The target is a Sel1 repeat protein from an unclassified Erwinia, possibly a single domain of it.

Target sequence: MKKIGWLLAACLGISACDSGSSQAEIEQKARAGDSSAQVELYRLYHSGQARGGSNHAEAMKWLNKAAQGNNAEAQYMLGVIYSSAESGEAKDNNAAAAWFEKSIENGGKPALLPAAVFFKNGWGVEKDEVRAFAYLLLAQQFDNKKAFSQDAIFRGALTQQQRDNSAALAQEIKQKYYPQP

Starting nanobody, numbered sequentially rather than by an antibody scheme: QVQLVETGGGLVQTGGSLRLSCKASGRTDDVDVMGWFRQAPGKERDFVAKILLGVDYTTYADSVKGRFTISRDNASNMVYLLMNNLKPEDTAVYYCAARGLFVPRRSDIEAYDYWGQGTQVTVSS

Co-folded model of the target and the binder:
């Protein structure tokens, strides 16, 4: 009953129904400030499942609202978008770095590797290779496979004392923004 | 190493539609962006569309906005390009391409490390 009832309710929801009724429900929640609904509405406008088809401008409006409401996924997504060189969309490393760090502050694991790269290169932030390696180490602790492939490059730029400082910083960031139950 | 294989090209009349497919295989963990480029006879390879995997962010060249749709299927590592209202100027070899999220290169096309062999799309008047 619960699983069957959920499947029927999910059919009235988003994934199985691409009609305006499921979009209208998501829109109501999104207008009320539900950041998960706002991300979902972003996905609908980008997937072409929204009423009237895809709409980049509308998708971006909702993604920005979700990010401003401290949704870590949305903040990471904006960071990626602003960091990307793109026809018709301006790259903005300052905005990208700020959004990646906000995502981390809200427990966004995917933002750790981008933040590491930005701090190592000084993109949109003052270059800080100790902080960069701290973010990389933490991404490795969350099994980000690309963070492992980058290790030699980040590690090789540092003295042993700096690497020890990075490890301590990674534990501090983990305790502050990624608490275990 | 990533291998990309395109399918779905062919001959179509003006105003018609085609759907191109690109299957990624190999070390797909290293792929964060997949895109479509095209090269018309005598021209350089031009951007068509891209999708930032994992965030579902899509971007289109101005010349194809509203007519082309890029999408993906996570379960099958497939990326699609649905091309509607095709015009003779859309005639080109279409390439699937893939890259990591952050690259040191300045141009979008130089950022892509993995390329398919291409599929011909011909739009007849």
């Amino acid at each position: 009953m619960k699983k069957i009832g959920w499947l029927l309710a999910a059919c009235l929801g988003i994934s199985a129904c691409d009609s305006g009724s499921s979009q209208a429900e998501i829109e109501q929640k999104a207008r009320a400030g539900d950041s998960s609904a706002q991300v979902e509405l972003y996905r609908l406008y980008h997937s072409g499942q929204a009423r009237g088809g895809s709409n980049h401008a509308e998708a971006m409006k909702w993604l920005n609202k979700a990010a401003q409401g401290n949704n870590a996924e949305a903040q990471y997504m904006l960071g990626v978008i602003y960091s990307s060189a793109e026809s018709g969309e301006a790259k903005d490393n300052n905005a990208a770095a700020a959004w990646f760090e906000k995502s981390i502050e809200n427990g966004g694991k995917p933002a750790l590797l981008p933040a590491a790269v930005f701090f190592k290169n000084g993109w949109g932030v003052e270059k800080d290779e100790v902080r960069a390696f701290a973010y990389l180490l933490l991404a490795q602790q969350f099994d980000n496979k690309k963070a492992f492939s980058q290790d030699a490059i980040f590690r090789g730029a540092l003295t042993q004392q700096q690497r020890d400082n990075s490890a301590a910083l990674a534990q501090e960031i983990k305790q502050k923004y990624y608490p275990q139950p | 190493q990533v291998q990309l294989v395109e399918t779905g090209g062919g001959l179509v009349q003006t105003g018609g539609s085609l759907r191109l497919s690109c299957k990624a295989s190999g070390r797909t963990d290293d792929v964060d962006v997949m895109g479509w480029f095209r090269q018309a006879p005598g021209k350089e390879r031009d951007f068509v569309a891209k999708i930032l995997l994992g965030v579902d962010y899509t971007t289109y060249a101005d010349s194809v906005k509203g007519r082309f749709t890029i999408s993906r299927d996570n379960a099958s590592n497939m990326v699609y390009l649905l091309m509607n209202n095709l015009k003779p100027e859309d005639t080109a070899v279409y390439y699937c391409a893939a890259r990591g999220l952050f690259v040191p290169r300045r141009s979008d096309i130089e950022a892509y490390d993995y390329w398919g062999q291409g599929t011909q799309v011909t739009v007849s008047s």

All structures and binding effects described here were computed, and none was measured.

## Step 1: V31E, Y57I, T58N

In the binder's CDR2, Tyr57 packed against target His46, His56, Met60 and Ile81, while Thr58 grazed both histidines. Val31 in CDR1 brushed target Lys146. With the three mutations, the modelled interface deteriorated, and the starting design remained the incumbent. No reliable pose emerged. Isoleucine may have covered the histidine patch less well than a flat ring, but its effect was not isolated.

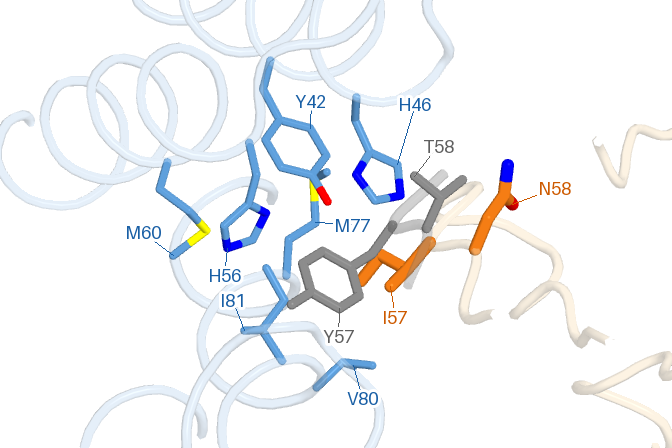
Y57I and T58N near target His46, His56, Met60 and Ile81, with old side chains gray, new ones orange and target residues blue. Throughout, dashed lines are the polar contacts of just the one model drawn; the text goes by what most predictions agree on, which may be fewer bonds.

## Step 2: D32E, Y57K, T58S

The same CDR2 pair changed along with CDR1 Asp32, which formed a salt bridge to target Lys146. The variant scored level with the incumbent and was not kept. It docked differently: Glu32 hydrogen-bonded to target His46, while Lys57 and Ser58 had no stable partners. The new arrangement may have offset the loss of tyrosine.

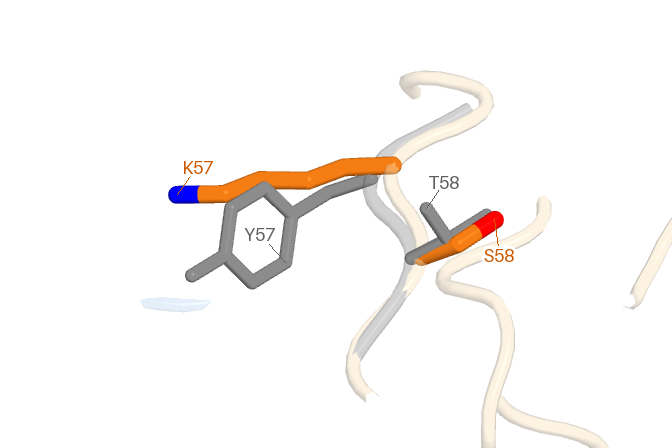
Y57K and T58S, with the old binder laid onto the new pose.

## Step 3: D30N, D32L

Two CDR1 acids near target Lys146 were neutralized: Asp30, which grazed it, and Asp32, its salt-bridge partner. A large predicted loss followed, and the pair was discarded. The variant could not be placed confidently. Removing both negative charges plausibly reduced attraction to this basic patch.

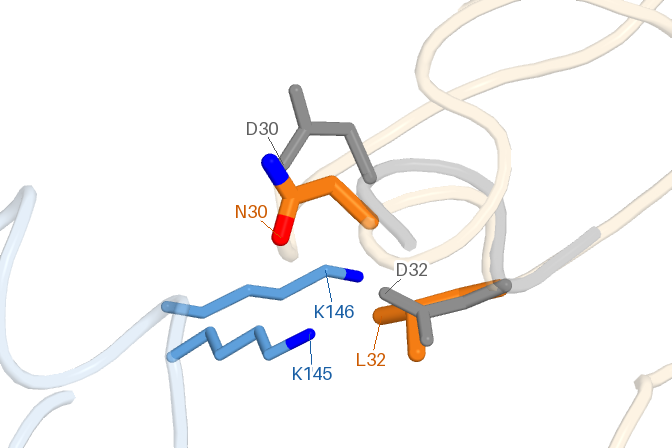
D30N and D32L laid onto the earlier pose, beside target Lys145 and Lys146.

## Step 4: S107P, I109L, E110D

None of these CDR3 residues, Ser107, Ile109 or Glu110, had a lasting target contact. The modelled interface improved, making this variant the incumbent.

In a shifted pose, Leu109 packed against target Trp123, and Asp110 just reached target Ala85 and Glu86. Binder Phe102 gained packing on target Val80, which binder Leu101 left, and a backbone hydrogen bond to target Gln150. Pro107 had no stable partner but may have stiffened the loop.

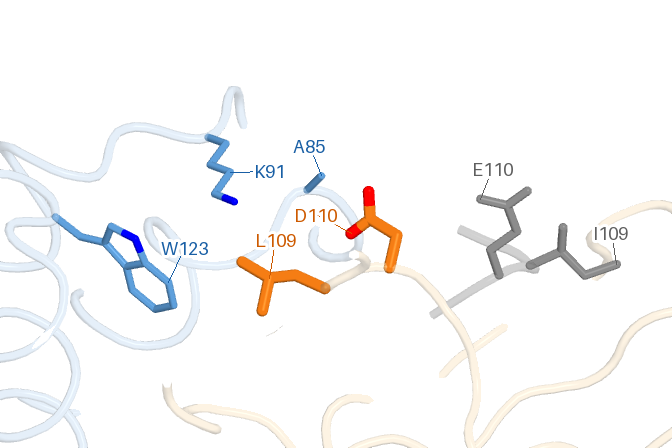
I109L and E110D near target Ala85, Lys91 and Trp123, with the old binder laid onto the new pose.

## Step 5: R27E, V55P, G100L, F102L

Binder Phe102 lay against target Val80, Phe100, Pro114, Val117 and Phe118. Val55 in CDR2 packed on target Met77 and Val80, and its backbone hydrogen-bonded to target Tyr42. Binder Arg27 and Gly100 lacked regular partners. The variant scored far below the incumbent and was dropped.

No dependable pose was found. Leucine offers less surface to a hydrophobic patch than phenylalanine, and proline restricts the backbone and removes its amide hydrogen. Either could have contributed.

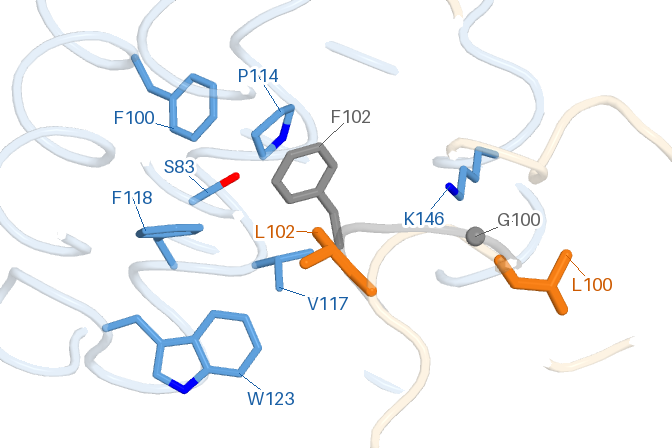
F102L and G100L laid onto the earlier pose, near target Phe100, Pro114, Val117 and Phe118.

## Step 6: R27Y, D29E, G54S, P104S

In CDR3, Pro104 packed against target Lys120, Gln150, Ile153 and Phe154. Binder Asp29 skimmed target Lys145 and Lys146, binder Gly54 skimmed target Arg43, and binder Arg27 had no stable contact. The set gave a predicted gain, and all four mutations were carried forward.

Ser104 hydrogen-bonded to target Gln150 through both side chain and backbone, and the longer Glu29 formed a salt bridge with target Lys145. Ser54 touched the target lightly, while Tyr27 stayed unengaged. The added polar bonds probably contributed, although binder Tyr57 lost a hydrogen bond to target His56.

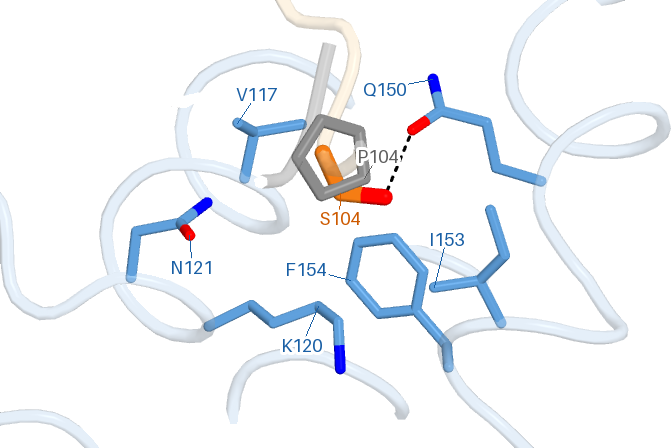
P104S among target Lys120, Gln150, Ile153 and Phe154.

## Step 7: L101M, V103S

Within CDR3, the backbone of Leu101 hydrogen-bonded to target Lys146, and Val103 grazed target Val117 and Gln150. This pair was expected to help and joined the incumbent.

The pose shifted, with Met101 packing against target Leu113 and Ser103 brushing target Trp123. In CDR2, Lys50 hydrogen-bonded to target Ser84, Ser54 hydrogen-bonded to target Tyr76, and Val55 packed against that tyrosine. The salt bridges from binder Glu29 and Asp32 disappeared, suggesting that better seating of CDR2 and CDR3 could outweigh them.

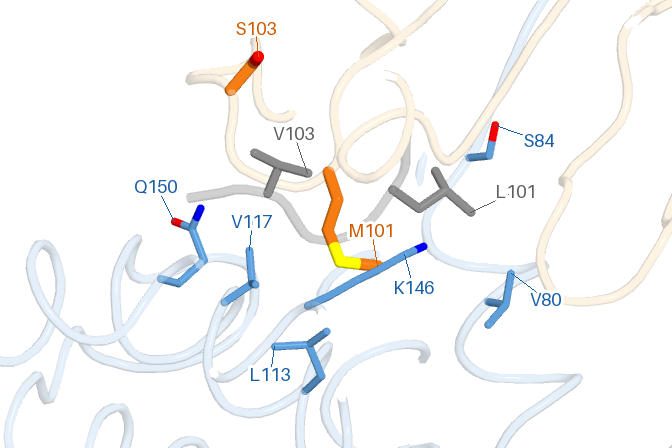
L101M and V103S near target Leu113, Val117, Lys146 and Gln150.

## Step 8: L52I, S54G, D110T

Binder Leu52 packed against target Val80, Ile81 and Ser84, and binder Ser54 bonded to target Tyr76. Asp110 in CDR3 now had a hydrogen bond to target Ser84 and a salt bridge to target Lys91, despite lying near the acidic target Glu86. The modelled interface deteriorated sharply, so the incumbent stood.

Ile52 retained only target Val80, Gly54 lost contact, and Thr110 merely rested against target Ala85 and Glu86. Losing polar bonds and packing together likely explained the decline.

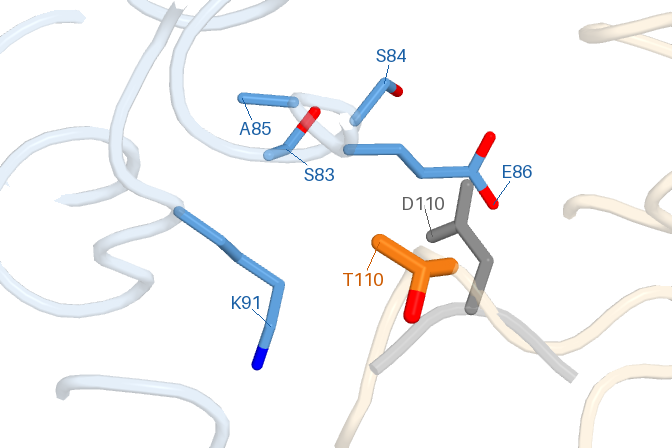
D110T beside target Ser84, Ala85, Glu86 and Lys91.

## Step 9: V33T, S54M, Y57I, R106W

On the binder, Val33 grazed target Ser84, Ser54 bonded to target Tyr76, Tyr57 covered target His46, His56 and Ile81, and the Arg106 backbone bonded to target Lys91. The mutations brought a large predicted loss and were rejected. Without a trustworthy pose the cause was uncertain, though methionine could not replace the serine hydroxyl and the tyrosine ring was again missing.

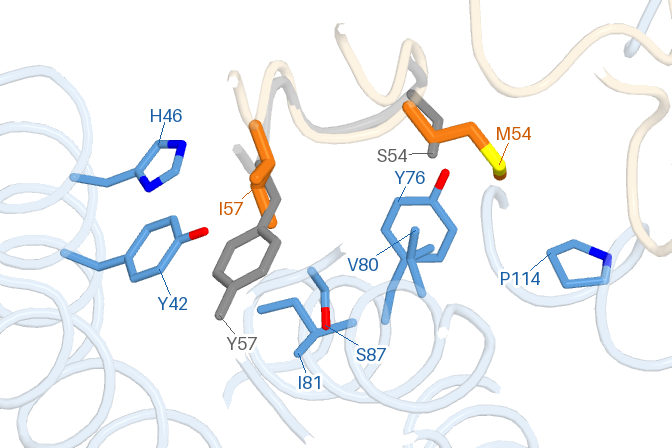
Y57I and S54M near target Tyr42, His46, Tyr76 and Ile81.

## Step 10: T28N, V33I

In CDR1, Thr28 had no persistent contact and Val33 only skimmed target Ser84. The variant scored below the incumbent and was set aside.

The new residues touched much the same things, but binder Phe47, Lys50 and Asp56 lost their respective contacts with target Glu86, Ser84 and His46. The larger isoleucine may have nudged the neighboring CDR2.

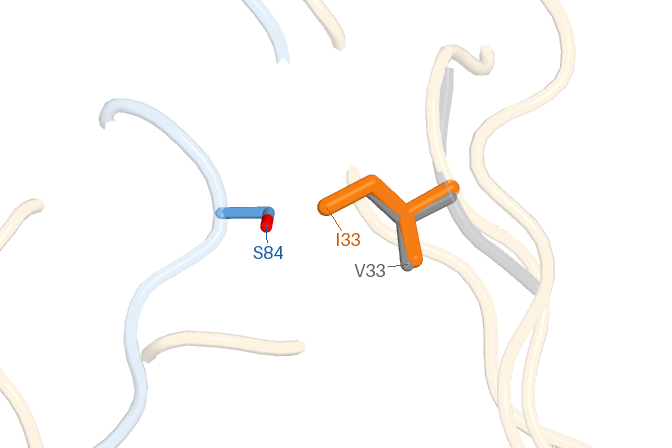
V33I next to target Ser84.

## Step 11: V31T, V33I, A111G

Binder Val31 and Val33 lightly touched target Lys146 and Ser84, respectively, while Ala111 in CDR3 had no stable partner. These mutations were expected to hurt and were not retained.

Thr31 and Gly111 were unengaged, and Ile33 grazed target Ser84 and Glu86. A shift in pose restored the Asp32 salt bridge to target Lys146 but broke the CDR2 contacts with target Ser84 and Tyr76. This largely reversed the exchange in step 7, again suggesting that those CDR2 contacts mattered more.

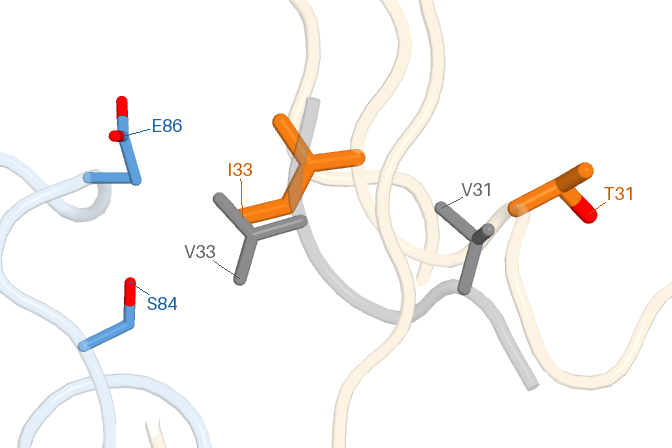
V33I and V31T, with target Ser84 and Glu86.

## Step 12: V33A, L52I, Y57K, T58A

Binder Leu52 and Tyr57 together covered target His46, His56, Val80, Ile81 and Ser84. The binder's Thr58 backbone bonded to target His46, and its Val33 brushed target Ser84. The variant scored far below the incumbent, which stayed.

The pose moved, putting Ile52 against target Ser87 and Lys57 against target His46 and Ser87. Ala58 barely reached target His46, and Ala33 lost contact. Contacts with target Tyr76 also vanished, so CDR2 seemed to have slid off its hydrophobic footing.

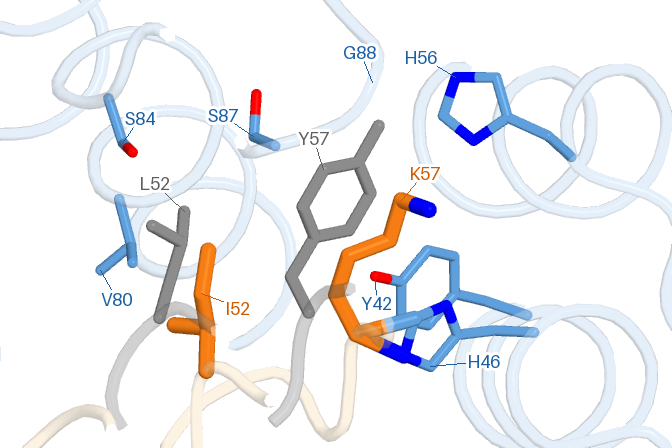
Y57K and L52I near target His46, His56, Val80 and Ser87.

## Step 13: L52F, S54G, R99Y, D110L

Arg99 in CDR3 hydrogen-bonded to the backbone of target Ser83. It changed along with binder Leu52, Ser54 and Asp110, whose contacts were as in step 8. The predicted loss was large, and nothing was kept.

In a shifted pose, Phe52 packed against target Val80 and Ser84, Gly54 and Tyr99 lacked stable partners, and Leu110 lay against target Glu86. The added hydrophobic bulk apparently could not replace the lost polar bonds.

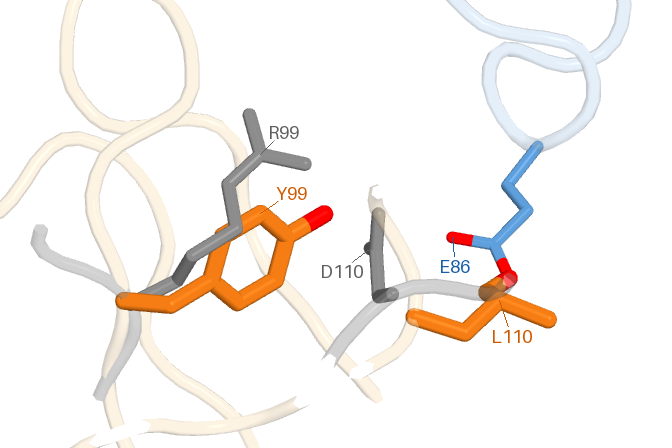
D110L and R99Y, with target Glu86 and the old binder laid onto the new pose.

## Step 14: D30Y, S103M, L109R, D110E

Binder Asp110 bonded to target Ser84 and Lys91. The other three made glancing contacts: Asp30 with target Gln150, Ser103 with target Trp123, and Leu109 with target Glu89 and Lys91. The modelled interface deteriorated badly, leaving the incumbent in place.

Tyr30 packed on target Lys146, but Met103, Arg109 and Glu110 held no contacts, and binder Pro107 lost its backbone bond to target Asn93. Glutamate preserved the charge at 110, so side-chain length may matter there, though Arg109 could also have repelled target Lys91.

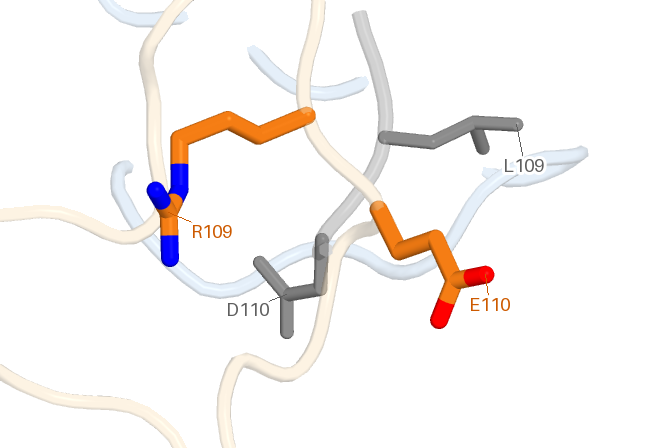
D110E and L109R, with the old binder laid onto the new pose.

## Step 15: T28N, V33I, R106T

The CDR1 pair from step 10 was combined with a mutation at binder Arg106, whose backbone bonded to target Lys91. The result was a large predicted loss, and the incumbent was retained.

Asn28 remained unengaged and Ile33 still grazed target Ser84. Thr106 lost the bond to target Lys91, while binder Pro107 and Lys50 lost theirs to target Asn93 and Ser84. Since the pair alone had cost less, R106T appeared to add harm, perhaps because a β-branched residue reshaped the loop.

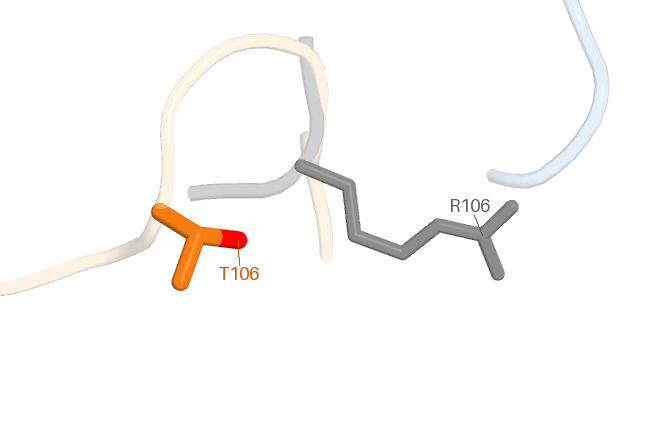
R106T, with the old binder laid onto the new pose.

## The overall best design

The design from step 7 was best, carrying R27Y, D29E, G54S, L101M, V103S, P104S, S107P, I109L and E110D. It scored far above the start, with moderate confidence in its predicted interface.

Final sequence: QVQLVETGGGLVQTGGSLRLSCKASGYTEDVDVMGWFRQAPGKERDFVAKILLSVDYTTYADSVKGRFTISRDNASNMVYLLMNNLKPEDTAVYYCAARGMFSSRRPDLDAYDYWGQGTQVTVSS

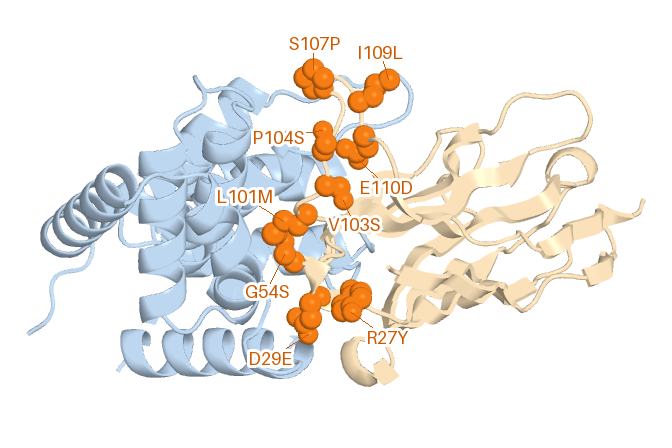
The whole final complex, with the target pale blue, the binder pale orange and mutated side chains as orange spheres.

## What this target wants

The predictions favored a binder with two hydrophobic footholds. In CDR2, Leu52, Val55 and aromatic Tyr57 covered the target helices around His46, His56, Tyr76, Val80 and Ile81. In CDR3, flexible Met101 and aromatic Phe102 met target Leu113, with the ring also reaching target Val117.

Polar groups completed the modelled fit: a small hydroxyl at binder 54 for target Tyr76, binder Lys50 for target Ser84, binder Arg99 for the target Ser83 backbone, and a short acid at binder 110 for target Ser84 and Lys91. The binder backbone at 106 and 107 bonded to target Lys91 and Asn93.

The predictions disfavored variants that replaced binder Val33, Leu52, Ser54, Arg106 or Asp110, or neutralized both Asp30 and Asp32. Replacing binder Tyr57 broke even only in a different pose. Because mutations came in groups, these preferences were mostly inferences from combinations.